The starting design is an antibody Fv set against an RNase H-like HicB family nuclease from Glycomyces, possibly a single domain of that protein.

Target: MKAYTAIVGPKDGEWFPVEVPEVPGVFTQGRDLAEVEEMAREAVSLMTDIPIAEVAIRIEDHRYQAA

Starting design: VH: EVQLVQSGAEVKKPGESLKISCKGSGYTFTKFWIGWVRQMPGKGLEWMGMIYPGESVTRYSPSFQGQVTISADKSITTAYLQWSSLKASDTAMYYCARLDMGTRGIYFDPWGQGTLVTVSS VL: DIVMTQTPLSSPVTLGQPASISCRSSQSLLLSKDSNGVSWLQQRPGQPPRLLIYKASNRFSGVPDRFSGSGAGTDFTLKISRVEAEDVGVYYCMQLRRLPATFGGGTKVEIK

Predicted complex (target, then binder):
């Protein structure tokens, strides 16, 4: 099991933006944290060739932090 | 509007080098992968590889690893596909396409208009 | 590499009639519970490929609703409910579940 960080930012429209800094080019979004985790896991698995069941996502929740 | 505009058609001889380009506009160039796809005359599509210009990271199809070089110049928002020594079998249409992983899934959109490369003696 | 096998190779269709294109993968394309890493592309004569469907069943922006995608796992279908003249071209399935990305062999849709 390899752990990755999904950094979840403030909402943009109906979507929370997500990036995974440990993996180049992984930027996605979700409508809630469950969808964020799902999208991040899918993108990480594709880009790293790690089986999706072996990708662990740690949410770093910045959804409500003011600039 | 997001656009990928490719360089013009090329007529080359075997053994010559070539670098074709794909210029992106209307989006943040460094935040998306750009892929290259070959279509040989009368044939289907083949993914050659892709580059993430923000960190200059490349991924190649095993079929094309060592056969071409994919690069980017982020200062002019342009990706490149390059051969050091062309073969007649390199005659094909070459497309660039942007990998979108952000909004609702993982897909290639938009596609460039294509660059026809003809290699003949 | 994941092999994508596409049938039929050619689909001559009368205007206004349906067309159905099948794509089968050598491995499961399941990404997550309800997500499969399959796109459908249209290539009209003399034009670049155009995205129609992503994640097996989601219609891309600006794509007419006569195009629909279905399937899961290893078996996927693109349907055109009523073929129009502008639908002539070659259709490809494409997997983006694992790199290298791979395509089906294409299906030529034409008016008979």
């Amino acid at each position: 099991m390899k752990a990755y960080t999904a950094i979840v930012g403030p909402k943009d429209g109906e979507w929370f933006p997500v990036e995974v800094p440990e993996v180049p080019g992984v930027f996605t979004q979700g409508r809630d944290l469950a969808e964020v985790e799902e999208m991040a896991r899918e993108a990480v698995s594709l880009m790293t060739d790690i089986p999706i069941a072996e990708v662990a996502i740690r949410i770093e929740d910045h959804r409500y932090q003011a600039a | 509007e997001v656009q990928l505009v490719q360089s013009g058609a090329e007529v080359k001889k075997p053994g010559e080098s070539l670098k074709i380009s794909c210029k992106g506009s209307g989006y943040t160039f460094t935040k998306f992968w750009i892929g290259w796809v070959r279509q040989m005359p009368g044939k289907g599509l083949e993914w050659m590889g892709m580059i993430y210009p923000g960190e200059s990271v490349t991924r190649y199809s095993p079929s094309f690893q060592g056969q071409v070089t994919i690069s980017a110049d982020k200062s002019i928002t342009t990706a490149y596909l390059q051969w050091s020594s062309l073969k007649a079998s390199d005659t094909a249409m070459y497309y660039c396409a942007r990998l979108d992983m952000g909004t609702r899934g993982i897909y290639f959109d938009p596609w460039g208009q294509g660059t026809l490369v003809t290699v003949s003696s | 590499d994941i092999v994508m096998t596409q049938t039929p190779l050619s689909s001559p269709v009368t205007l206004g009639q349906p067309a159905s294109i099948s794509c089968r993968s050598s491995q499961s394309l399941l990404l997550s519970k309800d997500s499969n890493g399959v796109s459908w592309l249209q290539q009209r004569p003399g034009q670049p490929p155009r995205l129609l469907i992503y994640k097996a069943s989601n219609r891309f922006s600006g794509v007419p609703d006569r195009f629909s995608g279905s399937g899961a796992g290893t078996d996927f279908t693109l349907k055109i409910s009523r073929v129009e003249a502008e639908d002539v071209g070659v259709y490809y399935c494409m997997q983006l579940r694992r790199l290298p990305a791979t395509f089906g062999g294409g299906t030529k849709v034409e008016i008979k």

Numbering runs sequentially along each chain. The first two heavy-chain binding loops cover target Pro24, Gly25 and Phe27, while CDR-H3 reaches between the target strand carrying Thr28 and the helix carrying Leu46 and Met47. Light-chain residues line that helix, several gathering around target Glu42. All structures are computed, and each outcome comes from comparing predicted interfaces rather than from measurement.

## Mutant 1

The first mutant is heavy-chain p.Thr103Tyr/light-chain p.Lys55Tyr. The threonine grazes target Trp15 and Gln29, and the lysine forms a salt bridge with target Glu42. In the prediction, this variant seems to bind more strongly than the start, and it becomes the working design.

Heavy-chain Tyr103 rests against target Trp15, Arg31 and Glu35, while light-chain Tyr55 both packs against and hydrogen-bonds to target Glu42. The rings probably bury more surface, though neither can be credited alone.

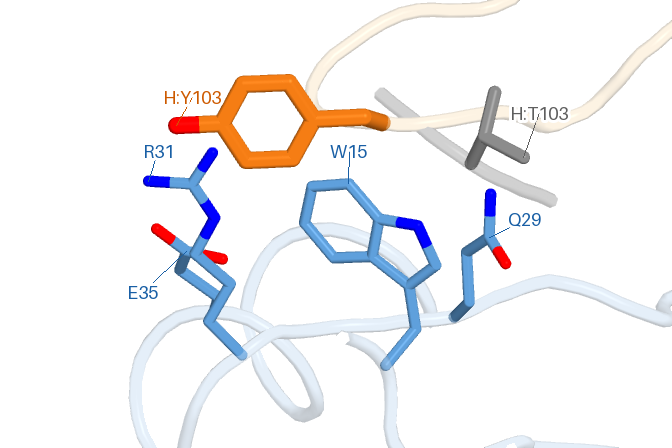
Heavy-chain p.Thr103Tyr, with the old side chain overlaid in gray, the new in orange, and target Trp15, Gln29, Arg31 and Glu35 in blue. Only one of the repeated predictions is pictured each time, with dashes for its possible hydrogen bonds; the discussion ignores those that don't recur across predictions.

## Mutant 2

Heavy-chain p.Ile106Val/light-chain p.Ser32Phe replaces an isoleucine touching target Ala43 and Leu46 and a serine hydrogen-bonded to target Glu38 and Glu42. Relative to the working design, the pair greatly weakens the predicted association.

Valine scarcely reaches target Leu46, and phenylalanine lies against target Glu38 and Ile52. Its bulk likely compensates poorly for the lost hydrogen bonds.

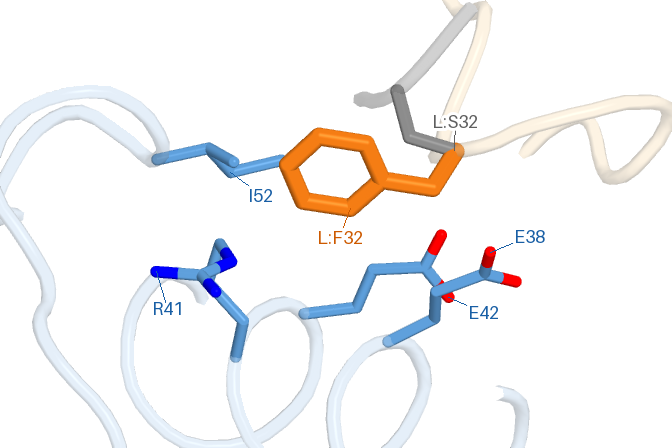
Light-chain p.Ser32Phe with target Glu38, Glu42 and Ile52.

## Mutant 3

In heavy-chain p.Met101Phe/light-chain p.Val38Leu, the original methionine sits among target Val26, Phe27, Thr28, Ala43 and Met47, while the valine has no stable target contact. Predicted binding improves, and both replacements are kept.

Phenylalanine retains these neighbours except Phe27, along with a backbone hydrogen bond to target Thr28. The leucine makes no lasting contact, so a better fit of the rigid ring in this largely hydrophobic pocket is plausible but unproven.

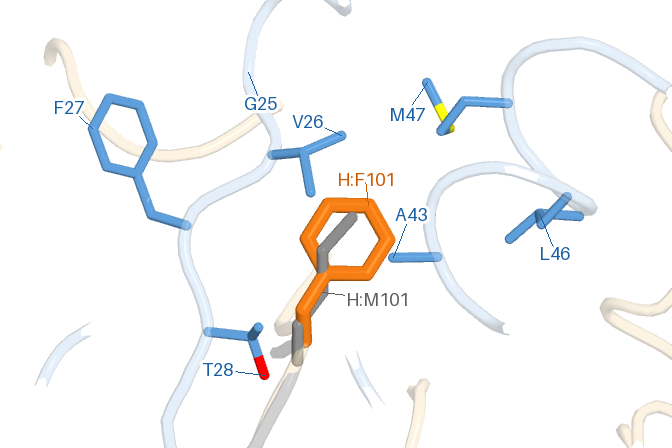
Heavy-chain p.Met101Phe with target Val26, Thr28, Ala43 and Met47.

## Mutant 4

Heavy-chain p.Gly102Leu/light-chain p.Tyr55Lys changes a glycine skimming target Thr28, Gln29 and Met39, and the tyrosine on target Glu42. Once both are introduced, the Fv is modelled as a much weaker binder.

Leucine contacts target Thr28 and lysine recovers its salt bridge, but heavy-chain Arg104 now approaches target Arg31. That like-charge encounter or the missing tyrosine ring may be responsible.

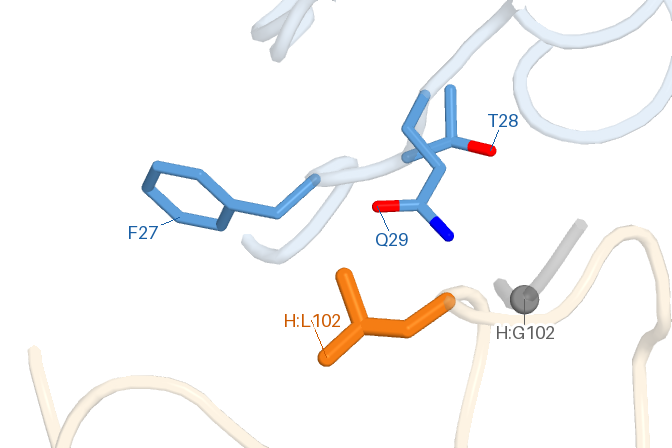
Heavy-chain p.Gly102Leu with target Phe27, Thr28 and Gln29.

## Mutant 5

Heavy-chain p.Asp100Asn/p.Gly102Leu combines the same glycine replacement with one at an aspartate lacking steady target contact. Carrying both, the binder is improved in predicted binding and becomes the working design.

Leucine lies along target Thr28 and Gln29, while asparagine still has no regular partner. Heavy-chain Tyr103 trades target Arg31 and Glu35 for a backbone hydrogen bond to target Gln29, and heavy-chain Arg104 meets target Trp15. The loop appears to settle better against the strand, suggesting that leucine alone does not explain the previous result.

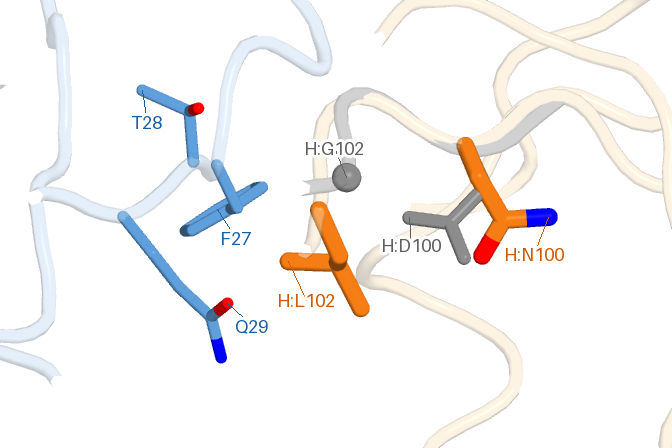
Heavy-chain p.Asp100Asn/p.Gly102Leu with target Phe27, Thr28 and Gln29.

## Mutant 6

Heavy-chain p.Phe101Ile/light-chain p.Arg97Ile alters the pocket phenylalanine and an arginine hydrogen-bonded to target Ser45. This variant seems, as computed, to bind less strongly than the working design.

Heavy-chain Ile101 keeps the backbone bond to target Thr28 but loses the pocket packing, and light-chain Ile97 only brushes target Ser45 and Leu46. Either loss could contribute.

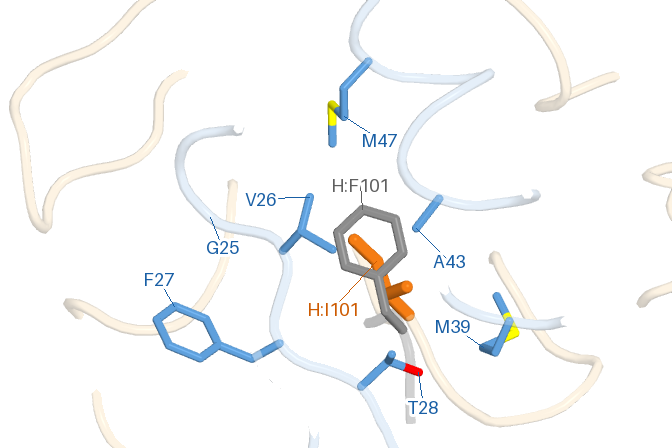
Heavy-chain p.Phe101Ile with target Val26, Thr28, Ala43 and Met47.

## Mutant 7

With heavy-chain p.Tyr52Pro/light-chain p.Leu96Tyr, the outgoing tyrosine covers target Pro24, Gly25 and Phe27, and the leucine just reaches target Leu46. The pair sharply weakens the predicted association.

The complex cannot be placed reliably, so contacts offer no explanation. Proline might distort CDR-H2 as well as removing an aromatic surface.

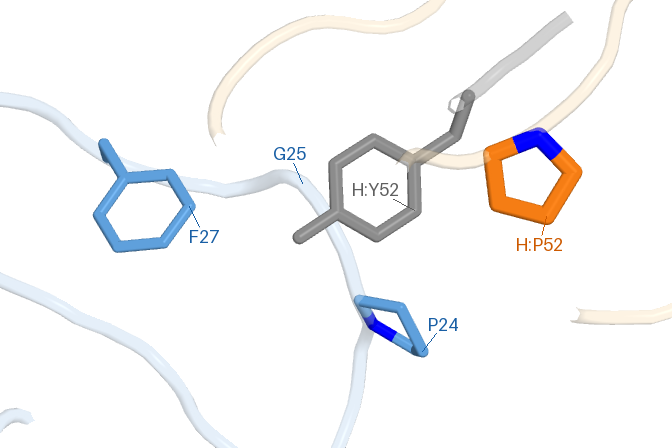
Heavy-chain p.Tyr52Pro with target Pro24, Gly25 and Phe27.

## Mutant 8

Heavy-chain p.Phe101Ile/light-chain p.Leu99Gln changes the pocket phenylalanine alongside a leucine resting on target Leu46. Relative to the working design, predicted binding remains about unchanged, and neither replacement is kept.

Isoleucine retains the backbone bond and touches target Met47, as does heavy-chain Leu99, while glutamine makes only glancing contacts. The ring thus appears dispensable in this setting, which hints that the arginine matters in mutant 6.

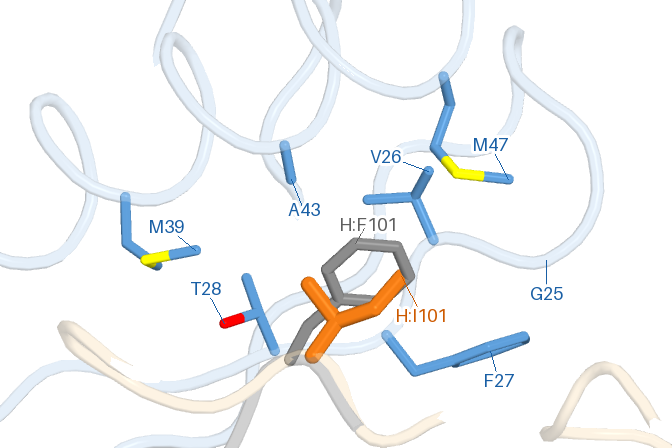
Heavy-chain p.Phe101Ile with target Thr28, Met39, Ala43 and Met47.

## Mutant 9

Heavy-chain p.Lys31Val/light-chain p.Leu99Ala replaces a lysine lying on target Phe27 and the same leucine on target Leu46. With these in place, the Fv is expected to be a far weaker binder.

Valine instead meets target Trp15, Pro17 and Gln29, and alanine hardly reaches target Leu46. Since light contact there is tolerated with glutamine, a shift in the binder's seating may be the larger cost.

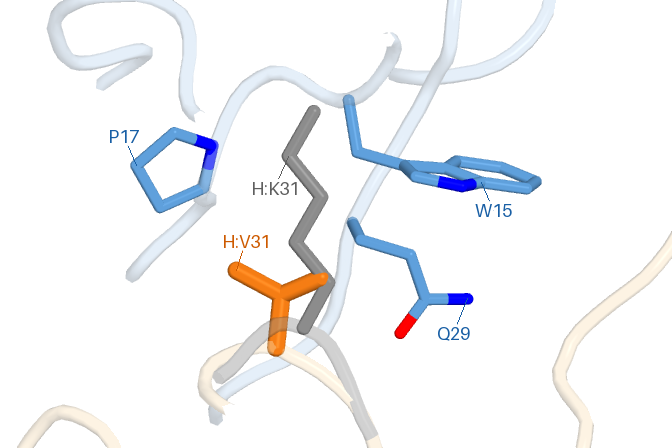
Heavy-chain p.Lys31Val, old binder overlaid on the new pose, with target Trp15, Pro17 and Gln29.

## Mutant 10

Light-chain p.Ser32Arg/p.Ser35Lys exchanges two CDR-L1 serines that hydrogen-bond to target Glu42. Carrying them, the binder is severely impaired in modelled binding.

Arginine forms a salt bridge with that glutamate, but lysine finds no stable partner, and heavy-chain Phe101 and Leu102 stop packing against target Thr28. Short hydroxyl side chains probably fit this crowded spot better than long cations.

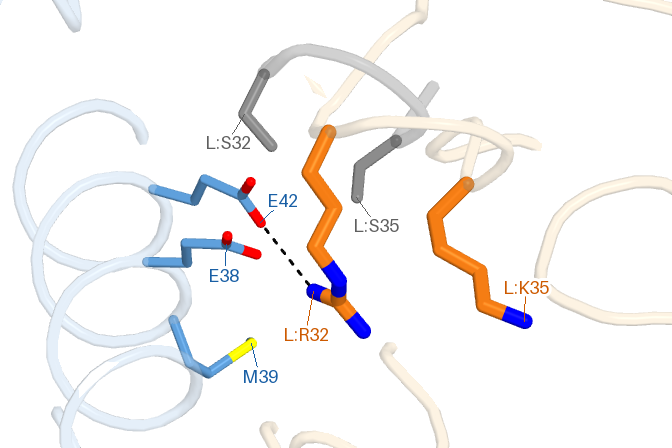
Light-chain p.Ser32Arg/p.Ser35Lys with target Glu38, Met39 and Glu42.

## Mutant 11

Heavy-chain p.Phe101Asn/light-chain p.Leu31Val affects the pocket phenylalanine and a leucine against target Glu42. The prediction suggests that this variant binds far less strongly than the working design.

Valine preserves the glutamate contact. Asparagine hydrogen-bonds to the target Gly25 backbone but gives up the pocket contacts, so a small polar group likely suits this nonpolar site poorly.

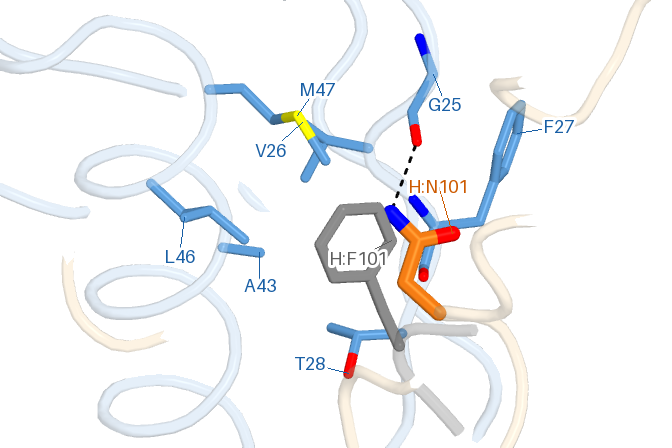
Heavy-chain p.Phe101Asn with target Gly25, Val26, Thr28 and Met47.

## Mutant 12

Heavy-chain p.Tyr52Arg/light-chain p.Leu31Ile replaces the tyrosine over target Pro24, Gly25 and Phe27, and the leucine beside target Glu42. Together they greatly weaken the computed association.

Isoleucine holds its contact and arginine reaches target Gly25 and Phe27, but both the arginine and heavy-chain Trp33 miss target Pro24. The tyrosine ring may help seat this target loop.

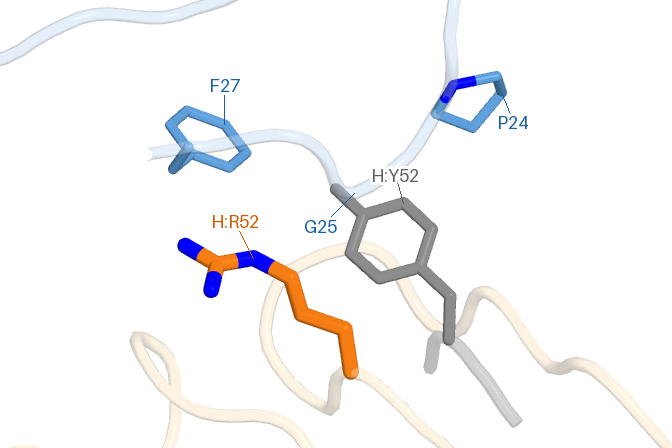
Heavy-chain p.Tyr52Arg with target Pro24, Gly25 and Phe27.

## Mutant 13

In heavy-chain p.Leu99Trp/light-chain p.Arg97Tyr, the original leucine grazes target Met47 and the arginine bonds to target Ser45. Predicted binding deteriorates steeply.

Tryptophan presses against target Leu46 and Met47, but the Ser45 bond disappears, and heavy-chain Trp33 and Tyr52 lose target Pro24. The added bulk may lever neighbouring loops away.

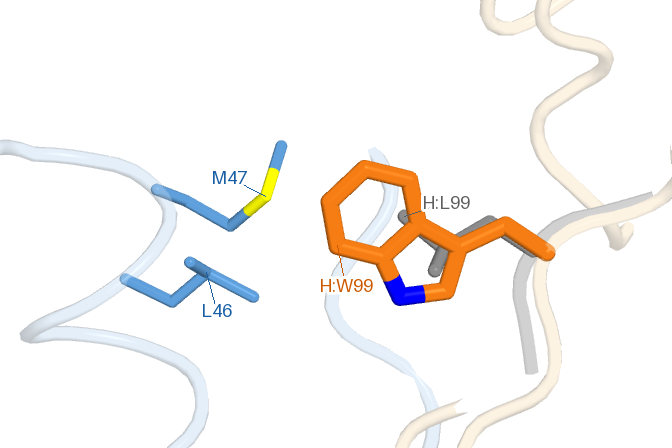
Heavy-chain p.Leu99Trp with target Leu46 and Met47.

## Mutant 14

Heavy-chain p.Arg104Val/p.Ile106Pro changes two CDR-H3 residues. The arginine touches target Trp15 and Glu35 and forms salt bridges with target Glu38 and Glu42, while the isoleucine contacts target Met39 and Leu46. Once altered, the Fv becomes a much weaker binder in the model.

Valine merely skims target Gln29 and Met39, and proline keeps only target Leu46. Lost charge pairing is a likely cause, though proline could also strain the loop.

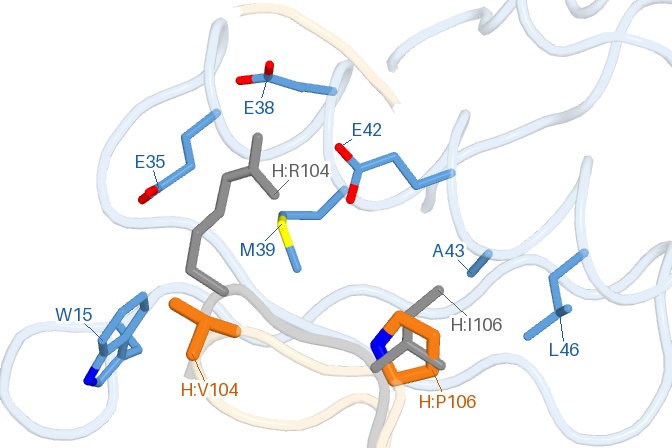
Heavy-chain p.Arg104Val/p.Ile106Pro with target Trp15, Glu38, Glu42 and Leu46.

## Mutant 15

Heavy-chain p.Phe101Tyr/p.Ile106Arg replaces the pocket phenylalanine and the isoleucine on target Met39 and Leu46. With this pair, predicted binding is heavily impaired relative to the working design.

Tyrosine leaves the pocket for target Phe27, and arginine swaps hydrophobic packing for a salt bridge with target Glu42. Both sites probably prefer nonpolar groups.

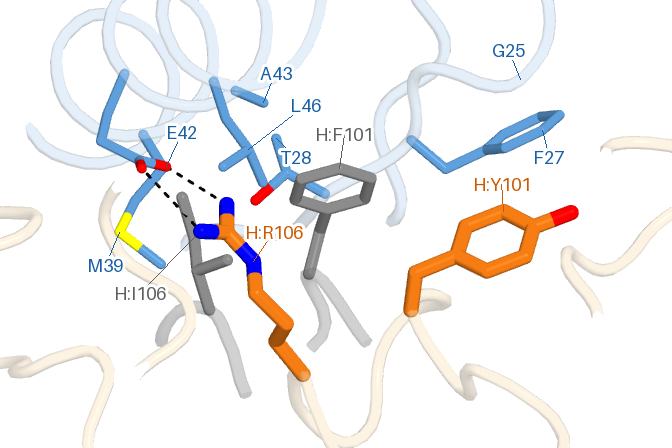
Heavy-chain p.Phe101Tyr/p.Ile106Arg with target Phe27, Met39, Glu42 and Leu46.

## The resulting design

The best design is mutant 5, which carries heavy-chain p.Asp100Asn/p.Met101Phe/p.Gly102Leu/p.Thr103Tyr and light-chain p.Val38Leu/p.Lys55Tyr. It is predicted to bind far better than the start, through a confidently modelled interface.

Final design: VH: EVQLVQSGAEVKKPGESLKISCKGSGYTFTKFWIGWVRQMPGKGLEWMGMIYPGESVTRYSPSFQGQVTISADKSITTAYLQWSSLKASDTAMYYCARLNFLYRGIYFDPWGQGTLVTVSS VL: DIVMTQTPLSSPVTLGQPASISCRSSQSLLLSKDSNGLSWLQQRPGQPPRLLIYYASNRFSGVPDRFSGSGAGTDFTLKISRVEAEDVGVYYCMQLRRLPATFGGGTKVEIK

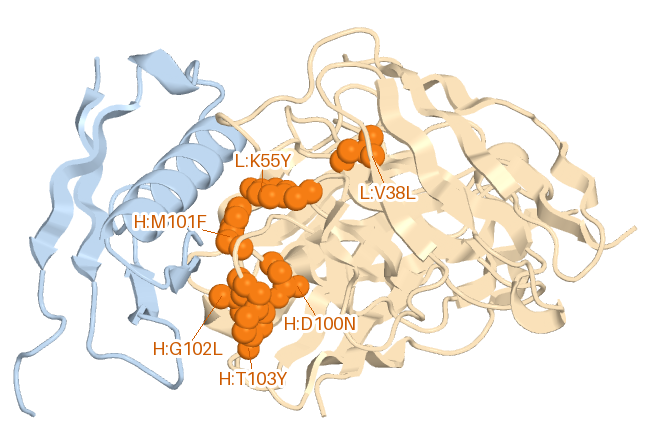
The final complex, with the target pale blue, the binder pale orange and the replaced side chains as orange spheres.

Because replacements come in pairs, single-position preferences are inferences. The predictions favor a hydrophobic CDR-H3 between the target's strand and helix: heavy-chain Phe101 in the pocket (isoleucine is tolerated in one pairing), Leu102 along the strand with Asn100 nearby, and Ile106 on the helix. They also favor aromatic cover, with heavy-chain Tyr103 at target Trp15 and Gln29, and heavy-chain Trp33 and Tyr52 over target Pro24.

Around the acidic target Glu38 and Glu42, the preferred partners are heavy-chain Arg104 and the hydroxyls of light-chain Ser32, Ser35 and Tyr55, with light-chain Arg97 holding target Ser45 further along. The predictions discourage crowding more cations around target Glu42, polar groups at heavy-chain 101, extra bulk at heavy-chain 99, and giving up heavy-chain Lys31, Tyr52 or Ile106.